The binder covers a patch of a transcription elongation factor from Alphaproteobacteria where helices, strands and loops meet, mixing nonpolar side chains with charged ones. Every structure and outcome here is computed, and none rests on a binding measurement.

Target sequence: MNKASVRSRLSDLASAELDGARAAYAEHLQASKPLEDEATDADDQAQAWTQAELAEDLEKMVRTAEAKVAALNTLDFGPKEVVEPGAIVTVDGRHFVIGITMDHFTCDGVELTGLSPRAPFYLAIDGLEKSDTAEFGGRTVRVDDIL

Starting minibinder, 72 residues: SIEKEIERLFQEIKKADLNIGTRIALLVERNGNGFAGITKKQIDEIEDGLYLSDVPEELVEEFIRLLRIESS

Predicted complex (target, then binder):
């Protein structure tokens, strides 16, 4: 597995996520402004309240995506010997990138998931070395490899 | 009620990790019957996802416990 390829794929995915969040937020703000008129229809008012709530959620998603890009830019992808930020860790045949949250993605035919340093699963394996085990969710997990 | 507590915990989940919270909301909406309509298999999938998210472990544990009670 090539860590540089994984970093490049993560950068593309994080940037695409941010671009999408920004576009959705901007588009939603434009759509919600015409509903500021006093509506004579309860359906119009209910729709306006729903759109305002969605706008708040979309704004938060933009800020979250911005923080993800920033975190990725500071992540040290150099070789790792312990489970820590910047490592790529294999646990029971599953591949995880430590330090950034990312839904599963494929890079060079390998499926990976990004784990933030706050994720409970990461906290359970933080600091372990190759061949170490930990208990998590009522099961024993084993660190098969660290890159 | 259990239903109200599930909703309260779900709002805390969204606050901790909006992405996973939104995915759970969509899954629940597709079932058409709120949290009571989700299956045991879906609860397992939600639990696995929550443990990989930014949601604190204590919140995951309590939320899942209530979901399993409500769906039984």
């Amino acid at each position: 597995m090539n860590k540089a390829s994984v970093r490049s794929r993560l950068s593309d995915l994080a940037s695409a996520e941010l671009d999408g969040a920004r576009a959705a937020y901007a588009e939603h703000l434009q759509a919600s402004k015409p509903l500021e008129d006093e509506a004579t229809d309860a359906d119009d008012q209910a729709q306006a309240w729903t759109q305002a709530e969605l706008a708040e959620d979309l704004e938060k998603m933009v800020r979250t995506a911005e923080a993800k890009v920033a975190a990725l830019n500071t992540l040290d992808f150099g070789p790792k010997e312990v489970v820590e930020p910047g490592a790529i860790v294999t646990v029971d045949g599953r591949h995880f990138v430590i330090g950034i949250t990312m839904d599963h993605f494929t890079c060079d035919g390998v499926e990976l998931t990004g784990l933030s340093p706050r994720a409970p699963f990461y906290l359970a394996i933080d600091g372990l070395e190759k061949s170490d085990t930990a208990e998590f969710g009522g099961r024993t997990v084993r660190v098969d490899d660290i890159l | 009620s259990i239903e109200k507590e599930i909703e309260r915990l779900f709002q805390e989940i969204k606050k901790a990790d909006l992405n996973i919270g939104t995915r759970i909301a969509l899954l629940v909406e597709r079932n058409g019957n709120g949290f009571a309509g989700i299956t045991k298999k879906q609860i397992d999938e939600i639990e696995d996802g929550l443990y990989l998210s930014d949601v604190p472990e204590e919140l995951v544990e309590e939320f899942i416990r209530l979901l399993r009670i409500e769906s039984s």

In the starting model, Leu18 and Arg23 on binder helix 2 meet target Met61 and Asp103, respectively. On helix 3, Tyr51 lies against target Pro120 and Phe136, and Leu52 against target Leu115 and Phe121. Asp54, in the following loop, engages target Thr101, Ser116 and Arg118, while Glu57 on helix 4 rests on target Pro120. All replacements are in the binder, and each design is built on and compared with the best so far, the incumbent.

## Design 1: position 48

The complex bearing aspartate 48 to glutamate is likely tighter than the starting one. On helix 3, the aspartate has no lasting partner, whereas the glutamate forms a salt bridge with target Arg94, presumably because its extra methylene brings the charge within reach. Binder Thr22 also settles against target Met61. Glu48 is carried forward.

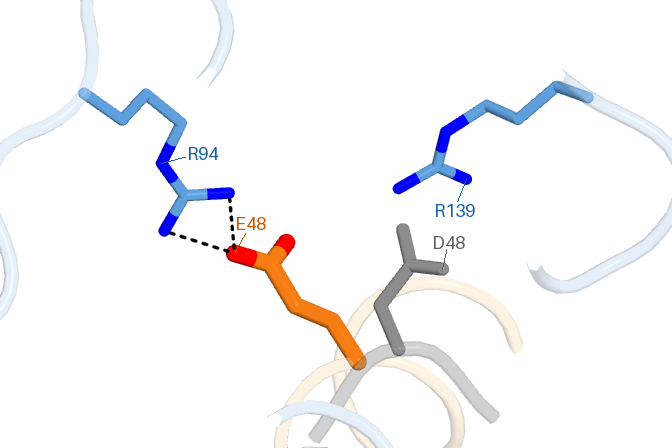
Aspartate 48 to glutamate near target Arg94 and Arg139, with the old side chain gray, the new one orange and target residues blue. Dashes in these pictures mark polar contacts in a single prediction; a bond that most other predictions lack is treated as absent in the text.

## Design 2: positions 51 and 53

With tyrosine 51 to methionine and serine 53 to alanine, predicted binding is impaired. Met51 keeps the tyrosine's partners, but Ala53 no longer grazes target Arg118, and binder Leu18 and Thr22 lose target Lys60 and Met61, respectively. A flexible chain may substitute poorly for a flat ring, though neither replacement is tested alone.

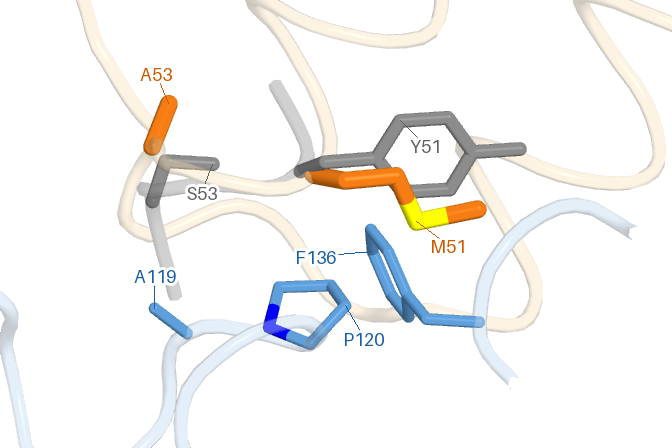
Tyrosine 51 to methionine and serine 53 to alanine, with target Ala119, Pro120 and Phe136.

## Design 3: position 55

Modelling valine 55 to arginine suggests much poorer binding. The loop valine only brushes target Pro120, yet the variant cannot be placed reliably on the target. A long, charged side chain may be hard to accommodate there.

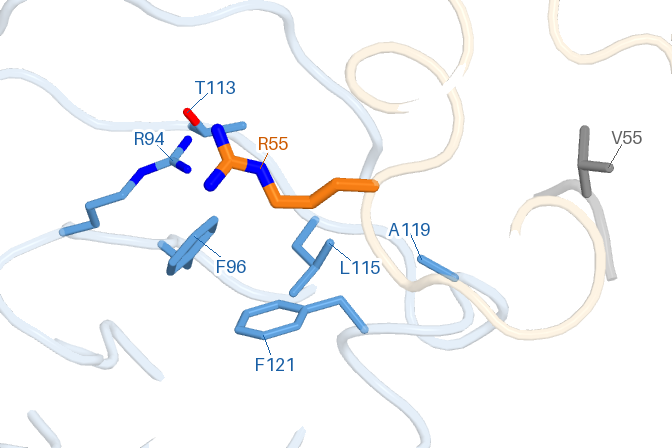
Valine 55 to arginine, laid onto the incumbent's pose, with target Arg94, Phe96, Leu115 and Phe121.

## Design 4: position 51

Changing tyrosine 51 to isoleucine likely gives a far looser complex. The tyrosine covers target Pro120 and Phe136 and shares a backbone hydrogen bond with target Phe121; with isoleucine, no dependable arrangement emerges. A shorter, branched side chain probably cannot supply the ring's broad face.

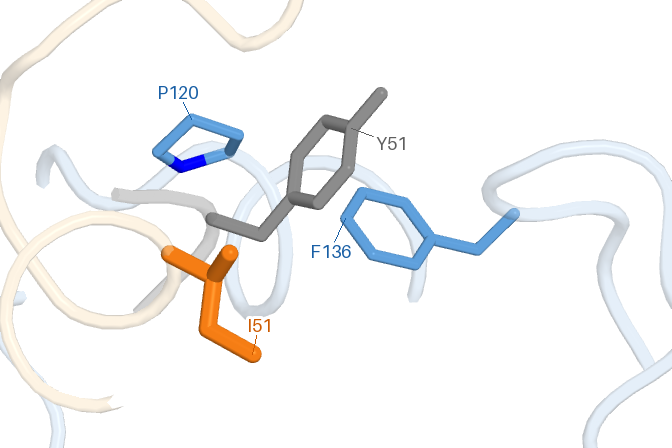
Tyrosine 51 to isoleucine, with target Pro120 and Phe136.

## Design 5: positions 50 and 52

Under leucine 50 to alanine and leucine 52 to histidine, computed binding is impaired. Position 50 stays marginal to target Pro120. His52 keeps target Leu115 but trades Phe121 for Thr113, and backbone hydrogen bonds appear from His52 to target Ser116 and from Ser53 to target Ala119. These bonds may not repay the lost nonpolar surface, although either replacement could be responsible.

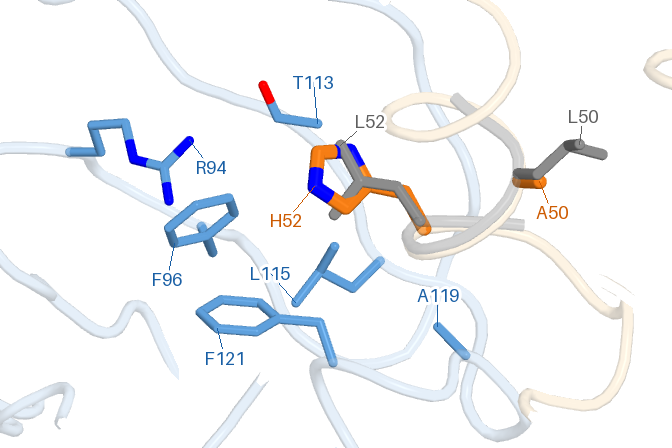
Leucine 52 to histidine and leucine 50 to alanine, with target Thr113, Leu115, Ala119 and Phe121.

## Design 6: position 18

Evaluating leucine 18 to lysine points to poorer predicted binding. The leucine lies across Asp57, Lys60 and Met61 of a target helix. Lysine holds none of them, and binder Thr22 also leaves Met61. The site appears to prefer a nonpolar group, and target Lys60 may repel the added charge.

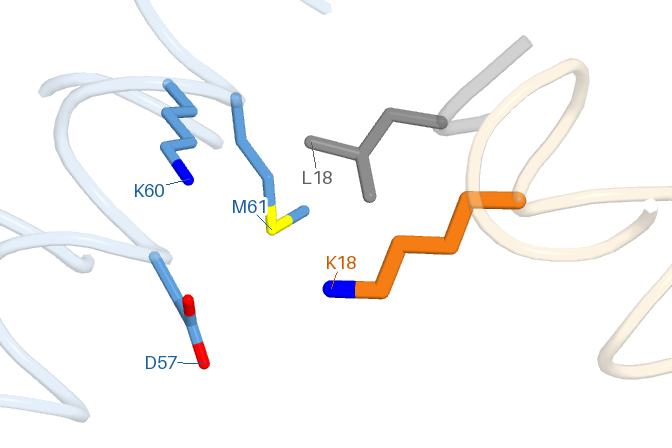
Leucine 18 to lysine, with target Asp57, Lys60 and Met61.

## Design 7: position 48

The complex carrying glutamate 48 to isoleucine is likely much looser than the incumbent's. Isoleucine cannot form the salt bridge to target Arg94, and the binder's placement becomes uncertain. Since the starting aspartate also lacks that bridge, a branched, nonpolar residue may carry a further cost in this helix.

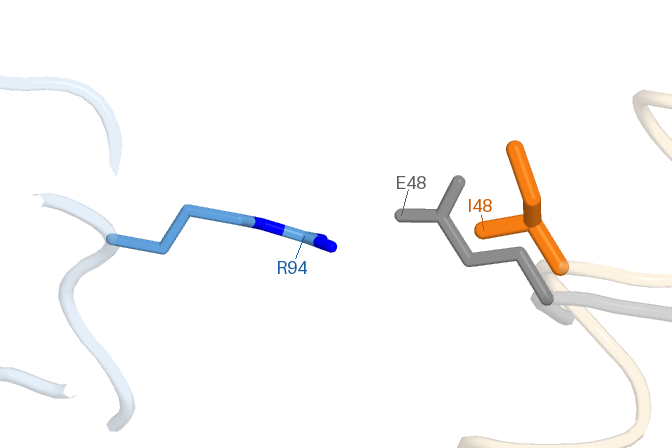
Glutamate 48 to isoleucine, with target Arg94.

## Design 8: positions 52 and 53

With leucine 52 to aspartate and serine 53 to tyrosine, modelled binding is severely impaired. No trustworthy bound structure results. Pressing a carboxylate against target Leu115 and Phe121, where the leucine sits, is a plausible cause, but the bulky tyrosine in the loop may contribute.

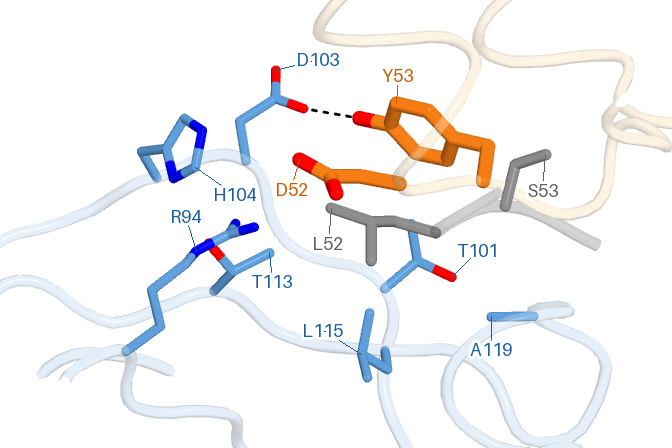
Leucine 52 to aspartate and serine 53 to tyrosine, with target Thr101, Thr113, Leu115 and Ala119.

## Design 9: positions 48 and 55

Modelling glutamate 48 to glutamine with valine 55 to leucine suggests far poorer binding. Glutamine removes the charge that pairs with target Arg94, while leucine adds bulk beside target Pro120. The complex is too poorly defined to show which matters more.

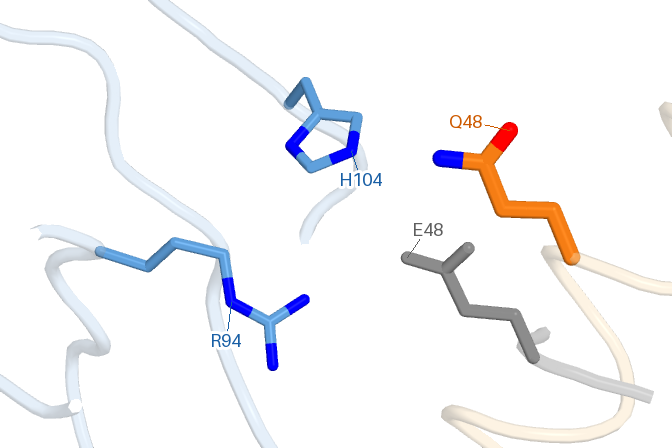
Glutamate 48 to glutamine, with target Arg94 and His104.

## Design 10: position 50

The binder bearing leucine 50 to glutamate likely forms a much looser complex. Leu50 makes only glancing contact with target Pro120, so the interface does not explain why the variant lacks a settled position. The leucine may instead support the binder's own fold around helix 3.

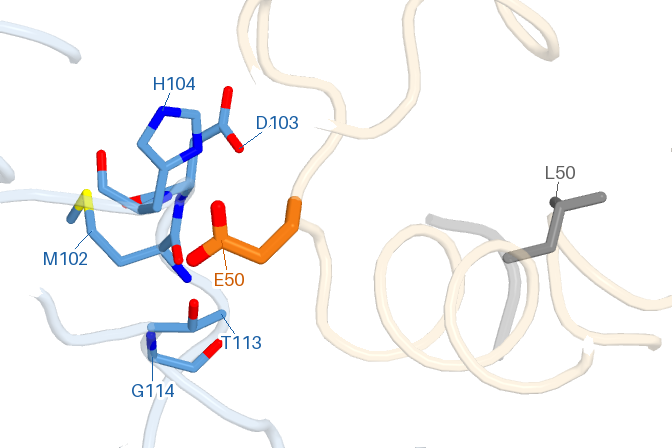
Leucine 50 to glutamate, laid onto the incumbent's pose, with target Met102, Asp103 and His104.

## Design 11: position 52

Under leucine 52 to phenylalanine, predicted binding is improved. The ring retains target Leu115 and Phe121 and extends to Arg94 and Phe96 on the target's strands. It seems to fill this largely nonpolar site more completely, outweighing the loss of contact between binder Thr22 and target Met61. Phe52 joins Glu48 in the incumbent.

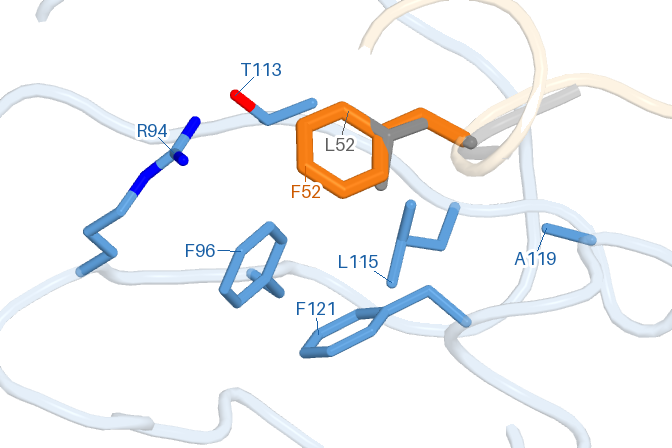
Leucine 52 to phenylalanine, with target Arg94, Phe96, Leu115 and Phe121.

## Design 12: positions 19 and 52

The calculation for asparagine 19 to alanine with phenylalanine 52 to leucine suggests poorer binding. Ala19 gives up a faint contact with target Lys68, and Leu52 keeps target Phe96, Leu115 and Phe121 but falls short of Arg94. Because design 11 isolates the opposite exchange at position 52, loss of the ring is the likelier cause.

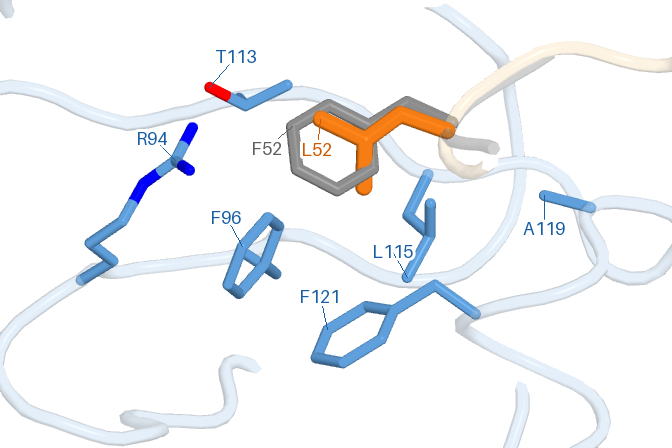
Phenylalanine 52 to leucine, with target Arg94, Phe96, Leu115 and Phe121.

## Design 13: position 23

The complex with arginine 23 to asparagine is likely about as tight as the incumbent's. The salt bridge to target Asp103 dwindles to a slight contact, which implies that the arginine's pairing brings little net benefit, perhaps because water competes for both charges. The incumbent keeps Arg23.

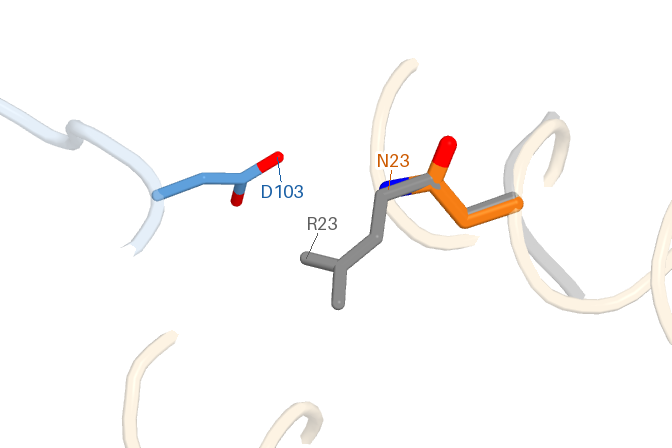
Arginine 23 to asparagine, with target Asp103.

## Design 14: positions 53 and 54

With serine 53 to tryptophan and aspartate 54 to serine, binding is expected to be greatly impaired. In the incumbent, Asp54 hydrogen-bonds to target Ser116 and pairs with target Arg118; the variant has no credible docking. Losing the charge and crowding the loop with a large ring could both contribute.

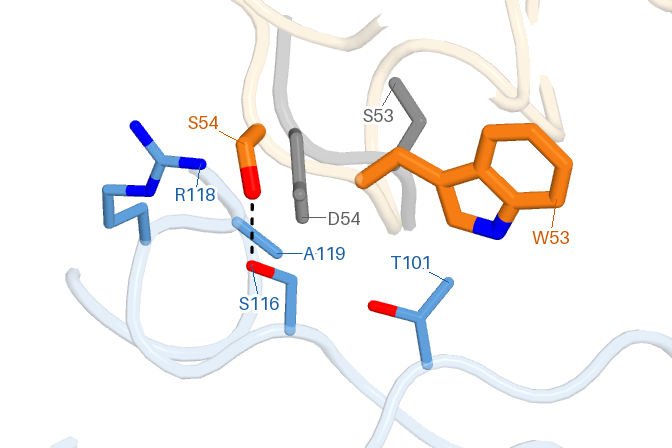
Aspartate 54 to serine and serine 53 to tryptophan, with target Thr101, Ser116, Arg118 and Ala119.

## Design 15: positions 23 and 57

Modelling arginine 23 to lysine with glutamate 57 to lysine suggests much better binding. Lys23 keeps the salt bridge to target Asp103 and Lys57 still rests on target Pro120, so the contacts do not explain the gain. Reversing the charge at position 57 may improve the wider electrostatics, but neither replacement is isolated. Both are carried forward.

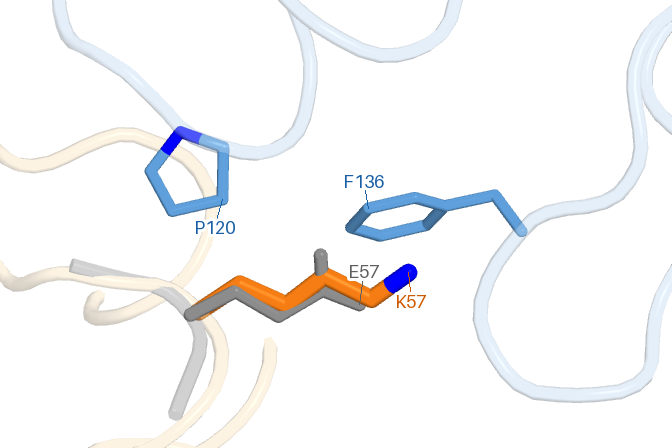
Glutamate 57 to lysine, with target Pro120 and Phe136.

## Design 16: position 23

Changing lysine 23 to asparagine likely loosens the complex. The salt bridge to target Asp103 is lost, although binder Asp54 gains a hydrogen bond to target Thr101. Asparagine matches arginine in design 13, so lysine may make the more productive bridge, or the bridge may matter more alongside binder Lys57.

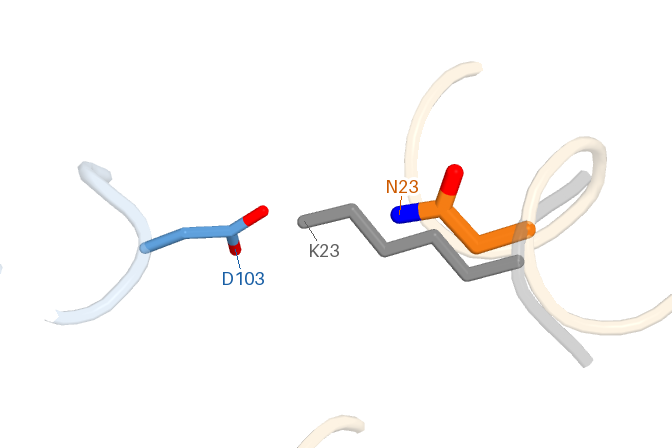
Lysine 23 to asparagine, with target Asp103.

## Design 17: position 53

Under serine 53 to leucine, computed binding is impaired. Either residue only skims the target around Ala119 and Pro120. With leucine, however, binder Asp54 loses its hydrogen bond to target Ser116, and binder Leu18 slips off target Asp57 and Lys60. The added bulk may shift the binder's seating.

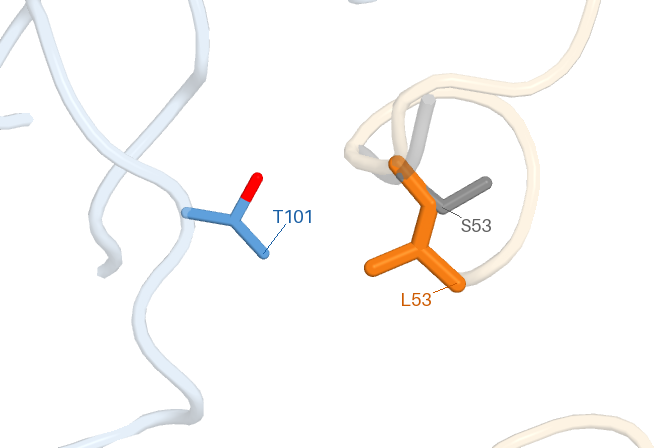
Serine 53 to leucine, with target Thr101.

## Design 18: positions 19 and 71

The prediction for asparagine 19 to serine with serine 71 to asparagine suggests essentially unchanged binding. Position 19 loses only light contact with target Met61 and Thr64, and position 71, on helix 4, has no consistent partner in either form. Neither replacement is kept.

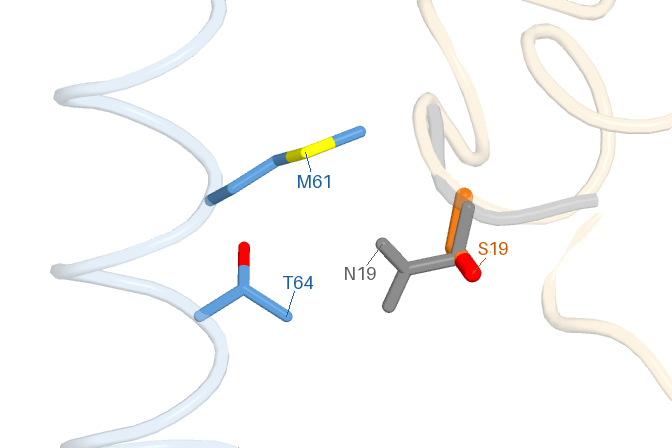
Asparagine 19 to serine, with target Met61 and Thr64.

## Design 19: position 54

The complex bearing aspartate 54 to alanine is likely looser than the incumbent's. Alanine still touches target Arg118 but loses the salt bridge to it and the hydrogen bond to target Ser116. Binder Lys15 also loses its hydrogen bond to target Lys60. A new backbone bond between binder Phe52 and target Ser116 apparently does not make up for the carboxylate.

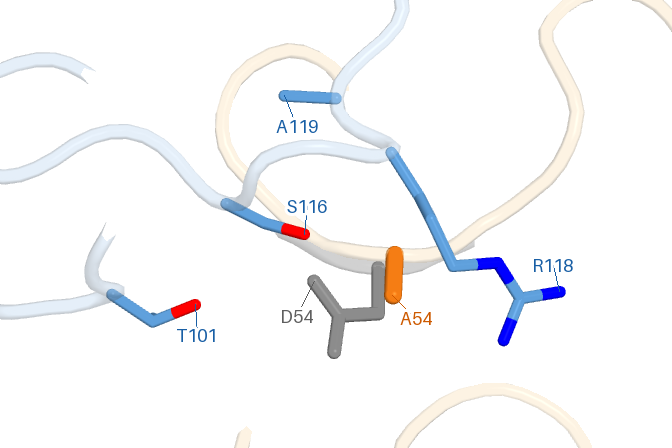
Aspartate 54 to alanine, with target Thr101, Ser116, Arg118 and Ala119.

## What the predictions favor

Design 15 ranks highest, with predicted binding far better than that of the start. It carries aspartate 48 to glutamate, leucine 52 to phenylalanine, arginine 23 to lysine and glutamate 57 to lysine, and its interface is modelled with confidence.

Final sequence: SIEKEIERLFQEIKKADLNIGTKIALLVERNGNGFAGITKKQIDEIEEGLYFSDVPKELVEEFIRLLRIESS

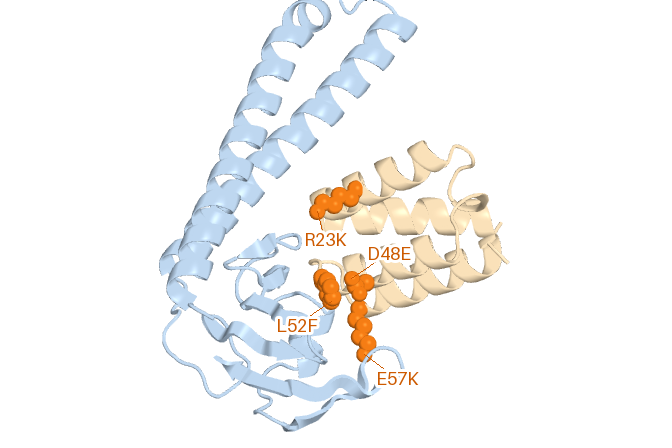
The whole final complex, with the target pale blue, the binder pale orange and the side chains that differ from the start as orange spheres.

The predictions favor an aromatic center on binder helix 3. Tyr51 lies over target Pro120 and Phe136, with its backbone bonded to Phe121, while Phe52 fills the site formed by target Arg94, Phe96, Thr113, Leu115 and Phe121. On helix 2, nonpolar Leu18 covers the target helix around Met61, accompanied by Thr22.

Around this center, they favor complementary charges of suitable reach: Glu48 for target Arg94, Asp54 for target Arg118 and Ser116, and Lys23 for target Asp103. Binder Lys57 is favored as part of a pair with Lys23, its separate contribution being unresolved.

They disfavor polar or charged residues at binder positions 18 and 52, loss of the ring at 51 and loss of the acids at 48 and 54, although some of this evidence comes from paired replacements. Light contact does not make a position free to vary: binder positions 19 and 71 tolerate the mild polar exchanges tried, but the models prefer a small residue at 53 and strongly disfavor the charges tried in place of Leu50 and Val55.